The target is a DUF3015 domain-containing protein from Hyphomonadaceae: MCLLAVASCEQETSERHSSAGINETQIRLIANDLAVEKGMNLLCEANGEDNLSTFMEELRHSGISKEVRESIAADSVVMMNKISTEEPEYICTPEMFESSAIRVAEARKKWDEMRGITQ

The starting binder is a nanobody, numbered sequentially along its chain: QVQLQESGGGLVQAGGSLRLSCAASGNIKKLPTMGWYRQAPGKERELVASITSFGYTNYADSVKGRFTISRDNAKNTVYLQMNSLKPEDTAVYYCAASLYFGYYPYYNDESDYDYWGQGTQVTVSS

This is the structural model for those sequences.
């Protein structure tokens, strides 16, 4: 099962399959999109939802190992900090928020599908 | 809207060098990811190189060590220095840009690129 076009489907590799439908590469891509959103909300002082924190809590109940969750959290903090320390004129624009909103919606939908939750 | 304008293509002998430039214009200060794709006749378009605004680069295996991507964030311009050119590098080279901050080591997929230039021909003769 490989739903990610960027993952060259594959493919295979030492992915964790201990939880049905859960693919580690896809989870890391989802977390990245949510970390970008959080960094943008912090930088631009927006009142957006904290989808990253919600996702990380959901991971704790999904059967993914602690090692993987901690690795994802560390990468997410790095991305969030890179975004939140950028120039507001670069990040805090309607175009950037529109792009992020589309990717966050896709990320949440994919995560729900991986957990067997319908819309 | 963002428009991309390539320049620097042309005809060059094998072993030679070319430098491509791509300037972004429009209502945006900086682009999260910029890059170069190429398409040879009868082949699918493929990534050549990409670079993020944070400086992370990605190269196709076929060009590593010969091509260098760089960018000037103040000018919203990306460059591709192509050295040691081979006939198989002959293609139309397209500049592309994305509003997405791809995840290292999994770079943006072609479908993540929102803006594309018209392309510039590079022909490497033997």
């Amino acid at each position: 099962m490989c739903l990610l076009a960027v993952a060259s489907c594959e493919q295979e590799t030492s992915e964790r399959h201990s939880s049905a439908g859960i693919n580690e590469t896809q989870i890391r891509l989802i977390a990245n999109d949510l970390a970008v959103e959080k960094g943008m909300n912090l930088l631009c002082e927006a009142n957006g939802e904290d989808n990253l924190s919600t996702f990380m809590e959901e991971l704790r109940h999904s059967g993914i190992s602690k090692e993987v969750r901690e690795s994802i959290a560390a990468d997410s903090v790095v991305m969030m900090n890179k975004i939140s320390t950028e120039e507001p004129e670069y990040i805090c624009t309607p175009e950037m928020f529109e792009s992020s909103a589309i990717r966050v919606a896709e990320a949440r939908k994919k995560w729900d599908e991986m957990r067997g939750i319908t819309q | 809207q963002v428009q991309l304008q390539e320049s620097g293509g042309g005809l060059v002998q094998a072993g030679g060098s070319l430098r491509l430039s791509c300037a972004a214009s429009g209502n945006i200060k900086k682009l999260p990811t910029m890059g170069w794709y190429r398409q040879a006749p009868g082949k699918e378009r493929e990534l050549v190189a990409s670079i993020t605004s944070f400086g992370y680069t990605n190269y196709a295996d076929s060009v590593k060590g010969r091509f260098t991507i760089s960018r000037d964030n103040a000018k919203n311009t990306v460059y591709l220095q192509m050295n040691s050119l081979k006939p198989e590098d002959t293609a139309v080279y397209y500049c592309a840009a994305s509003l997405y901050f791809g995840y290292y080591p999994y770079y943006n997929d072609e479908s993540d690129y929102d803006y594309w230039g018209q392309g510039t021909q590079v022909t490497v003769s033997s």

All structures and binding outcomes here are computational predictions, not assay measurements.

True or false: Y100E would favor binding relative to the starting sequence? In the binder's CDR3, Y100 hydrogen-bonds to target D33 and rests against D33 and R103.

Result: False; it is predicted to disfavor binding strongly. No reliable bound arrangement emerges, perhaps because glutamate brings a negative charge close to target D33. The starting design remains the parent sequence, on which the next mutant is built.

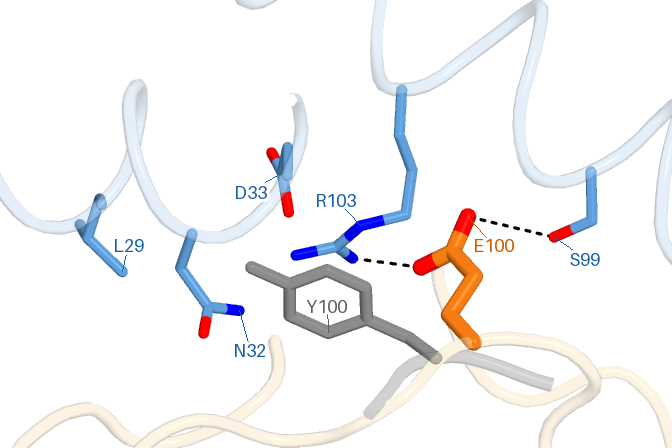
Y100E is shown near target D33 and R103, with the old side chain gray, the new one orange and target residues blue. In every panel, a dashed line is a polar contact in that particular model; the text goes by what most predictions agree on, which may be fewer bonds.

Does Y103D make the binder stick better? In CDR3, Y103 lies against target N32 and hydrogen-bonds to target D75.

Result: No, predicted binding is far worse, and the parent sequence stays. The mutant cannot be placed on the target with confidence. Aspartate lacks the ring's surface and reach, and probably repels target D75.

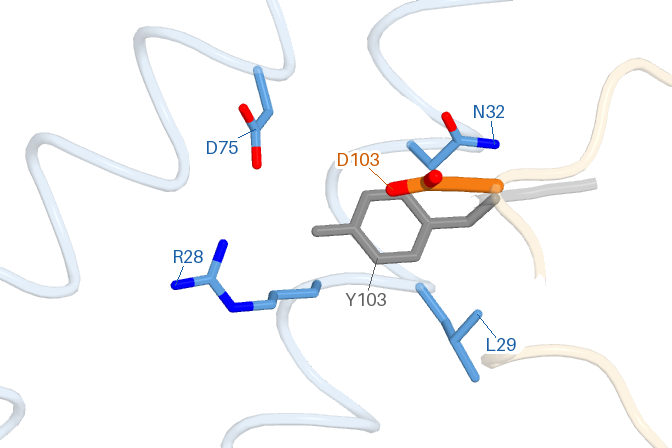
Y103D is shown with target R28, L29, N32 and D75.

Does K30F/F101Y/Y107G enhance binding? In CDR1, K30 forms a salt bridge with target E86 and leans on Y90. In CDR3, F101 nestles among target V36, I83, Y90, I91 and M96, while binder Y107 makes no lasting contact.

Result: No, predicted binding is about the same, so the parent sequence is kept. The binder shifts: its F30 meets target Y90 and I91, and its Y101 touches target M79 and I83, with a backbone hydrogen bond to N32. Binder Y103 gains a hydrogen bond to target R28, but binder K29 loses its salt bridge to E87, and binder P32 and S53 give up interactions with Y90. Gains and losses may cancel.

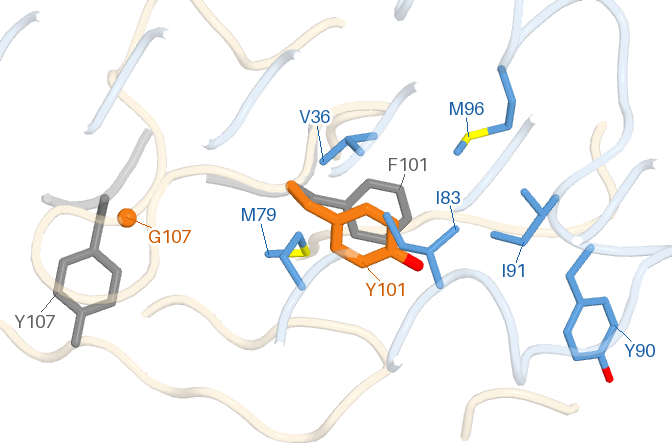
F101Y and Y107G are shown with target V36, M79, I83, Y90, I91 and M96.

Is P32Y likely to hurt the interaction? P32, in the binder's CDR1, sits against target Y90 and M96.

Result: Yes, it is expected to hurt badly, and the parent sequence stands. No dependable complex is modelled. Tyrosine may be too bulky here, or the loop may need proline's rigidity.

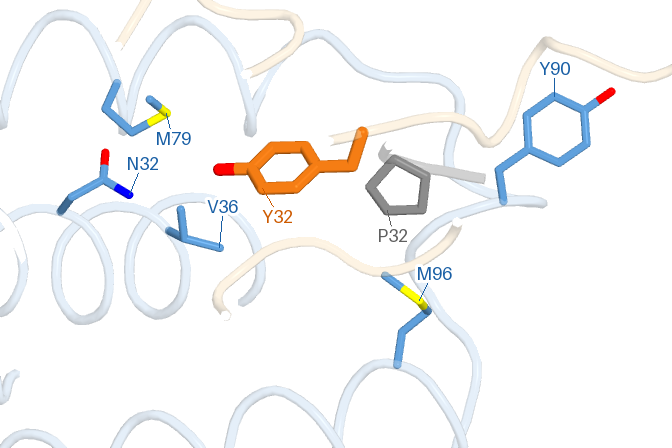
P32Y is shown with target N32, V36, M79, Y90 and M96.

True or false: F54H would favor binding relative to the parent sequence? In CDR2, F54 lies across target K82, I83 and E86.

Result: False; it is predicted to disfavor binding and is not kept. H54 hydrogen-bonds to target E86, but the original packing disappears and the binder moves. Binder Y56 no longer packs against target K82, and binder D112 loses its backbone hydrogen bond to R103. A polar bond seems a poor exchange for a nonpolar ring covering isoleucine and the carbon stems of charged side chains.

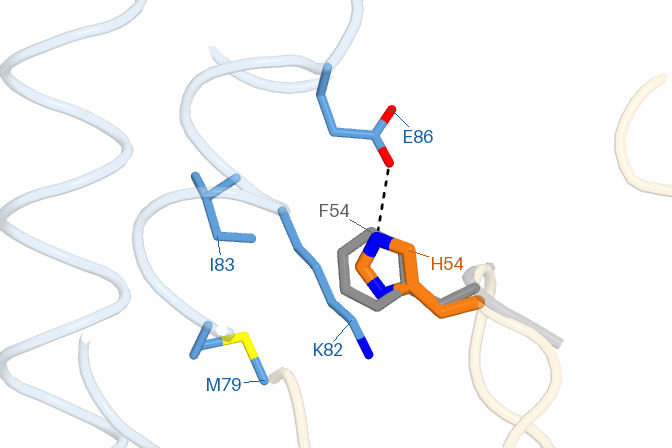
F54H is shown with target M79, K82, I83 and E86.

Does K30R/F54S/L99N help the binder hold on to the target? Binder K30 contacts target E86 and Y90, binder F54 covers target K82, I83 and E86, and L99 in CDR3 rests on target E95, M96 and S99.

Result: No, computed binding is much worse, and the parent sequence is unchanged. The mutant has no convincing binding position. Lost hydrophobic packing is a plausible cause, but this mutant cannot separate the three substitutions.

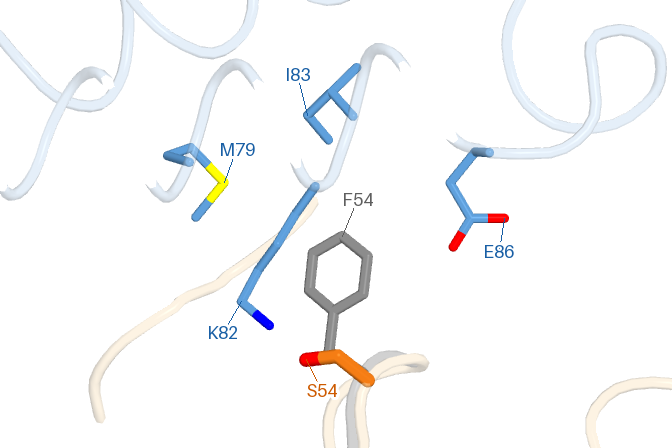
F54S is shown near target K82, I83 and E86, with the mutant laid onto the parent's pose.

Does the Y100S mutant enhance binding? It replaces the CDR3 tyrosine that hydrogen-bonds to target D33 and lies against D33 and R103.

Result: Yes, it enhances predicted binding and becomes the parent sequence. Binder S100 still touches target R103, although the D33 contacts vanish, as does the packing of binder Y56 against target K82. The contacts do not explain the gain. A small, neutral side chain may fit more easily than tyrosine while avoiding glutamate's charge.

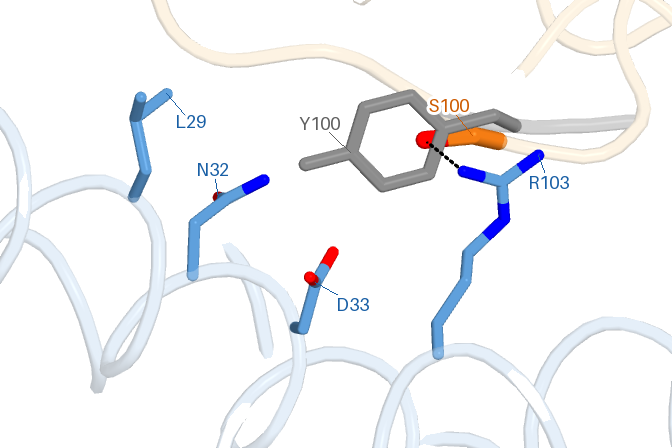
Y100S is shown with target L29, N32, D33 and R103.

Is adding K29R/Y56S/Y107G likely to harm the interaction? In the current parent sequence, K29 in CDR1 rests on target Y90, while Y56 in CDR2 and Y107 in CDR3 only graze target K82 and L29, respectively.

Result: No, it is predicted to help, and all three substitutions join Y100S in the parent sequence. Binder R29 forms a salt bridge with target E87 and lies against E89 and Y90. Binder S56 just brushes target K82, and G107 has no persistent partner. Binder Y103 gains contact with target L29, while binder Y106 loses contact with target R28. Arginine's broad, positive tip plausibly suits this acidic patch, though no substitution can be credited alone.

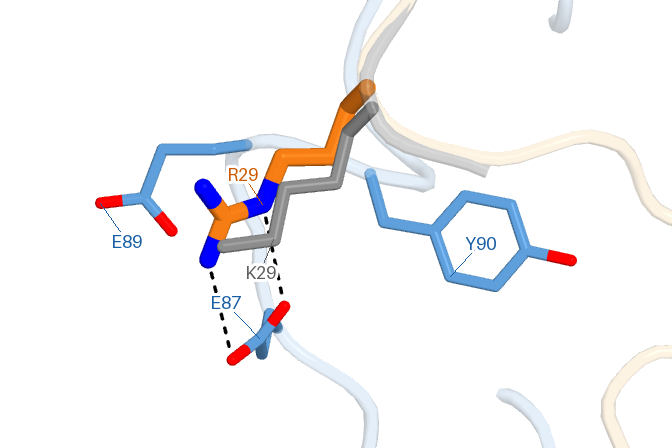
K29R is shown with target E87, E89 and Y90.

True or false: K30R/F54S/D114P would favor binding over the new parent sequence? Binder K30 pairs with target E86 and touches Y90, binder F54 covers target K82, I83 and E86, and D114 in CDR3 forms a salt bridge with target R103.

Result: False; predicted binding falls sharply, and none of these is kept. No trustworthy complex emerges. Proline cannot supply the salt bridge and serine cannot replace the ring's packing, but each substitution's share of the loss is unknown.

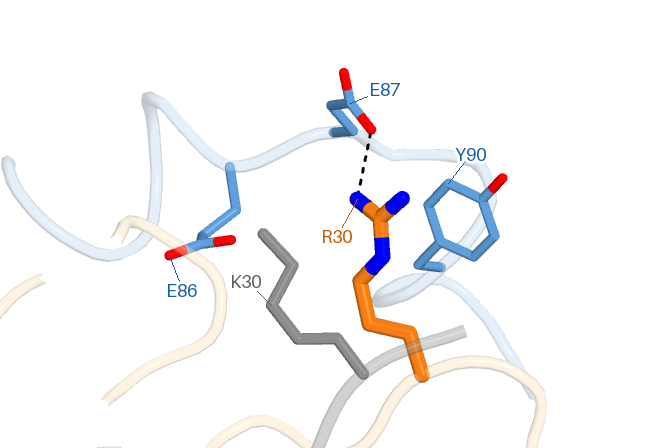
K30R is shown with target E86, E87 and Y90.

Does F101L make the binder stick better? Its F101 ring sits in the hydrophobic patch formed by target V36, I83, Y90 and M96.

Result: No, modelled binding is far worse, so the parent sequence keeps F101. The mutant's position on the target is uncertain. Leucine is also nonpolar, which suggests that this patch needs the size or flat shape of an aromatic ring.

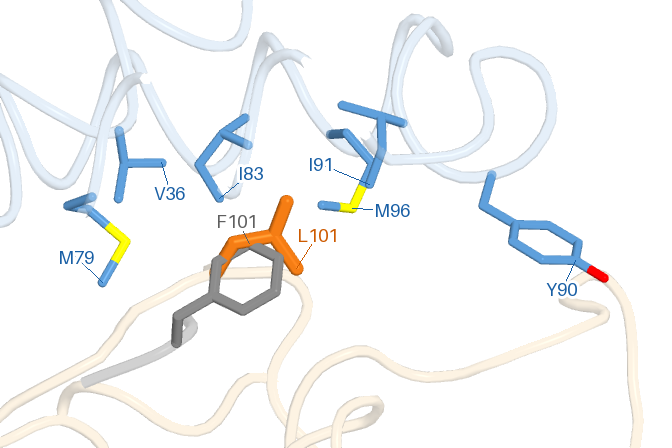
F101L is shown with target V36, M79, I83, Y90, I91 and M96.

Does F54S on its own enhance binding? The binder's F54 still lies over target K82, I83 and E86.

Result: No, it greatly reduces predicted binding, and the parent sequence stays. In a shifted pose, S54 touches target E86 and hydrogen-bonds to it, including through the backbone. Binder I28 reaches target E95 and binder K30 pairs with target E89, but binder R29 loses target E87, E89 and Y90. As with F54H, polar bonds apparently cannot replace the ring. F54S could therefore account for the losses in both mutants containing K30R, leaving arginine's own effect unresolved.

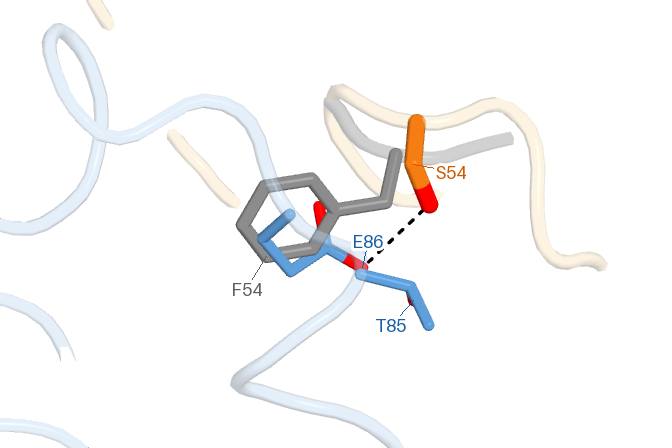
F54S is shown near target T85 and E86, with the parent binder laid onto the mutant's pose.

Is S100E/G102T/D112Q likely to hurt the interaction? All three sit in CDR3: S100 touches target R103, while G102 and D112 make backbone hydrogen bonds with target N32 and R103, respectively.

Result: Yes, the predicted harm is large, and the parent sequence is retained. No bound position is well supported. Glutamate may repel target D33, as proposed for Y100E, and threonine may crowd the glycine site, but neither effect is isolated here.

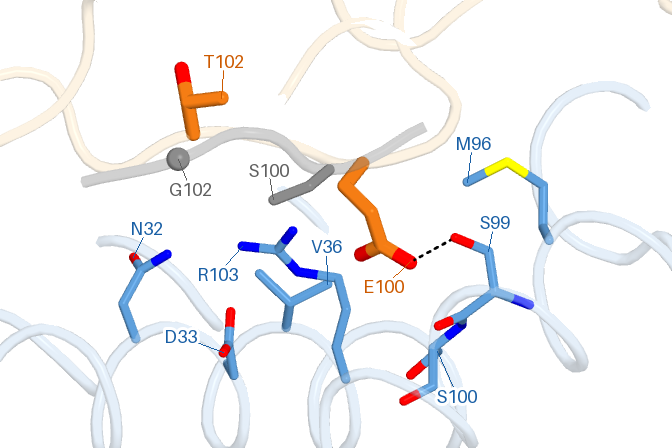
Binder S100E and G102T are shown with target N32, D33, V36, M96, S99 and R103.

True or false: S56D/F101W/D112W would favor binding relative to the parent sequence? Binder S56 skims target K82, binder F101 contacts target V36, I83, Y90 and M96, and binder D112 has a backbone hydrogen bond with target R103.

Result: False; predicted binding is essentially unaffected, and the substitutions are not carried forward. D56 forms a salt bridge with target K82. W101 contacts target V36, M79, I83, I91 and M96, with a backbone hydrogen bond to N32. W112 keeps the backbone bond, lies against target R103 and hydrogen-bonds to D33, while binder Y106 regains target R28. These gains may be offset in CDR1, where R29 loses target E87 and E89, and P32 loses target Y90.

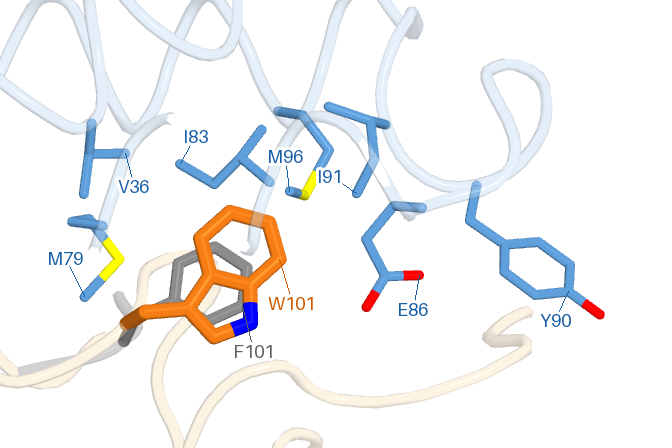
F101W is shown with target V36, M79, I83, Y90, I91 and M96.

Does K30I give the binder a better grip? Its K30 forms a salt bridge with target E86 and rests against Y90.

Result: No, computed binding is much weaker, and the parent sequence holds. No reliable complex is found. Isoleucine removes the charge, and its short, branched shape may fit poorly against target Y90. Charge is probably only part of the reason, since K30F is tolerated alongside F101Y/Y107G.

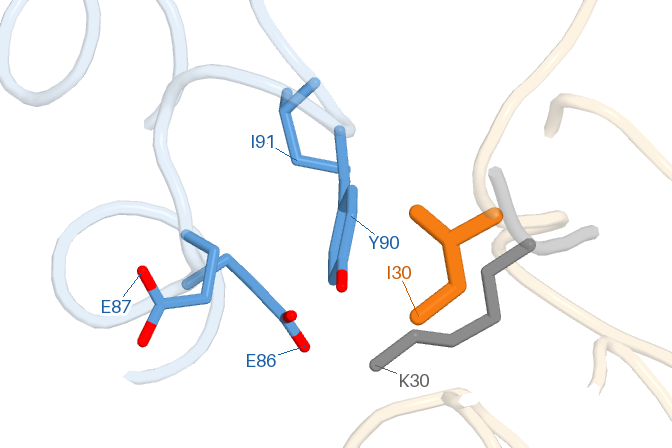
K30I is shown with target E86, E87, Y90 and I91.

Does the Y103S mutant enhance binding? Binder Y103 now lies against target R28, L29, N32 and D75, and hydrogen-bonds to D75.

Result: No, predicted binding drops steeply, and the substitution is discarded. The mutant cannot be positioned with confidence. Serine keeps a hydroxyl but lacks the ring and its reach, suggesting that the loss with Y103D also involves more than charge.

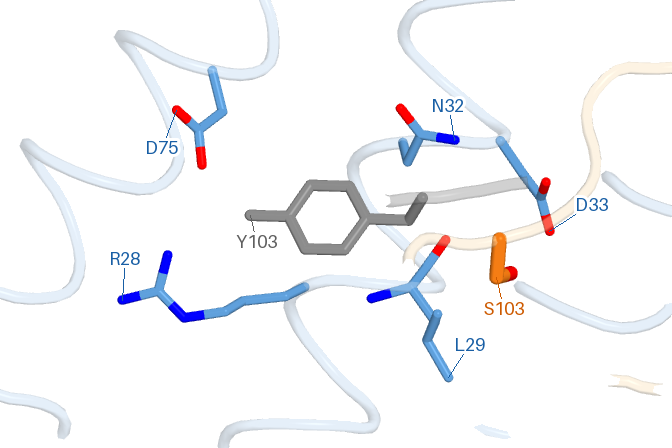
Y103S is shown near target R28, L29, N32 and D75, with the mutant laid onto the parent's pose.

The best design overall carries K29R/Y56S/Y100S/Y107G and is predicted to bind far better than the start, with a confidently modelled interface: QVQLQESGGGLVQAGGSLRLSCAASGNIRKLPTMGWYRQAPGKERELVASITSFGSTNYADSVKGRFTISRDNAKNTVYLQMNSLKPEDTAVYYCAASLSFGYYPYGNDESDYDYWGQGTQVTVSS

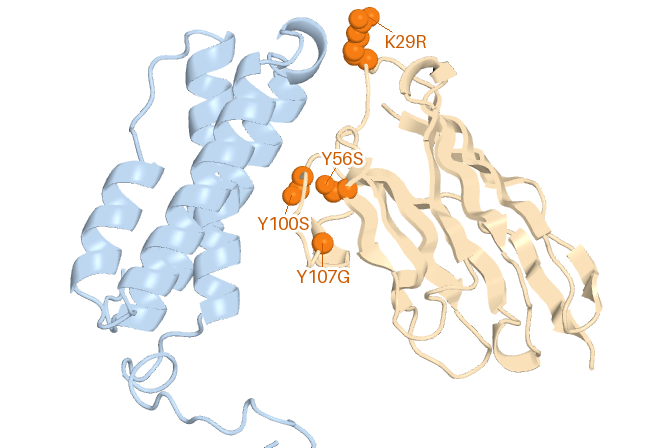
The final complex shows the target in pale blue and the binder in pale orange, with side chains that differ from the start as orange spheres.

The predictions favor a binder that lays aromatic rings on this target's helices: F54 over target K82 and I83 and the adjoining loop residue E86, F101 among target V36, I83, Y90 and M96, and Y103 reaching past target N32 to D75. Tyrosine and tryptophan are tolerated at binder position 101 in combination with other substitutions, without a net gain.

Around these rings, they favor long, positive side chains at binder positions 29 and 30, facing target E87 and E86, although R29 is tested only together with S56 and G107. They also favor keeping proline at binder position 32 and placing a small, neutral serine at 100. Binder L99, G102, D112 and D114 contribute contacts, but their individual importance is untested.

The predictions argue against acidic residues at binder positions 100 and 103, tyrosine at 32, isoleucine at 30, histidine or serine at 54, and loss of the ring at 101 or 103.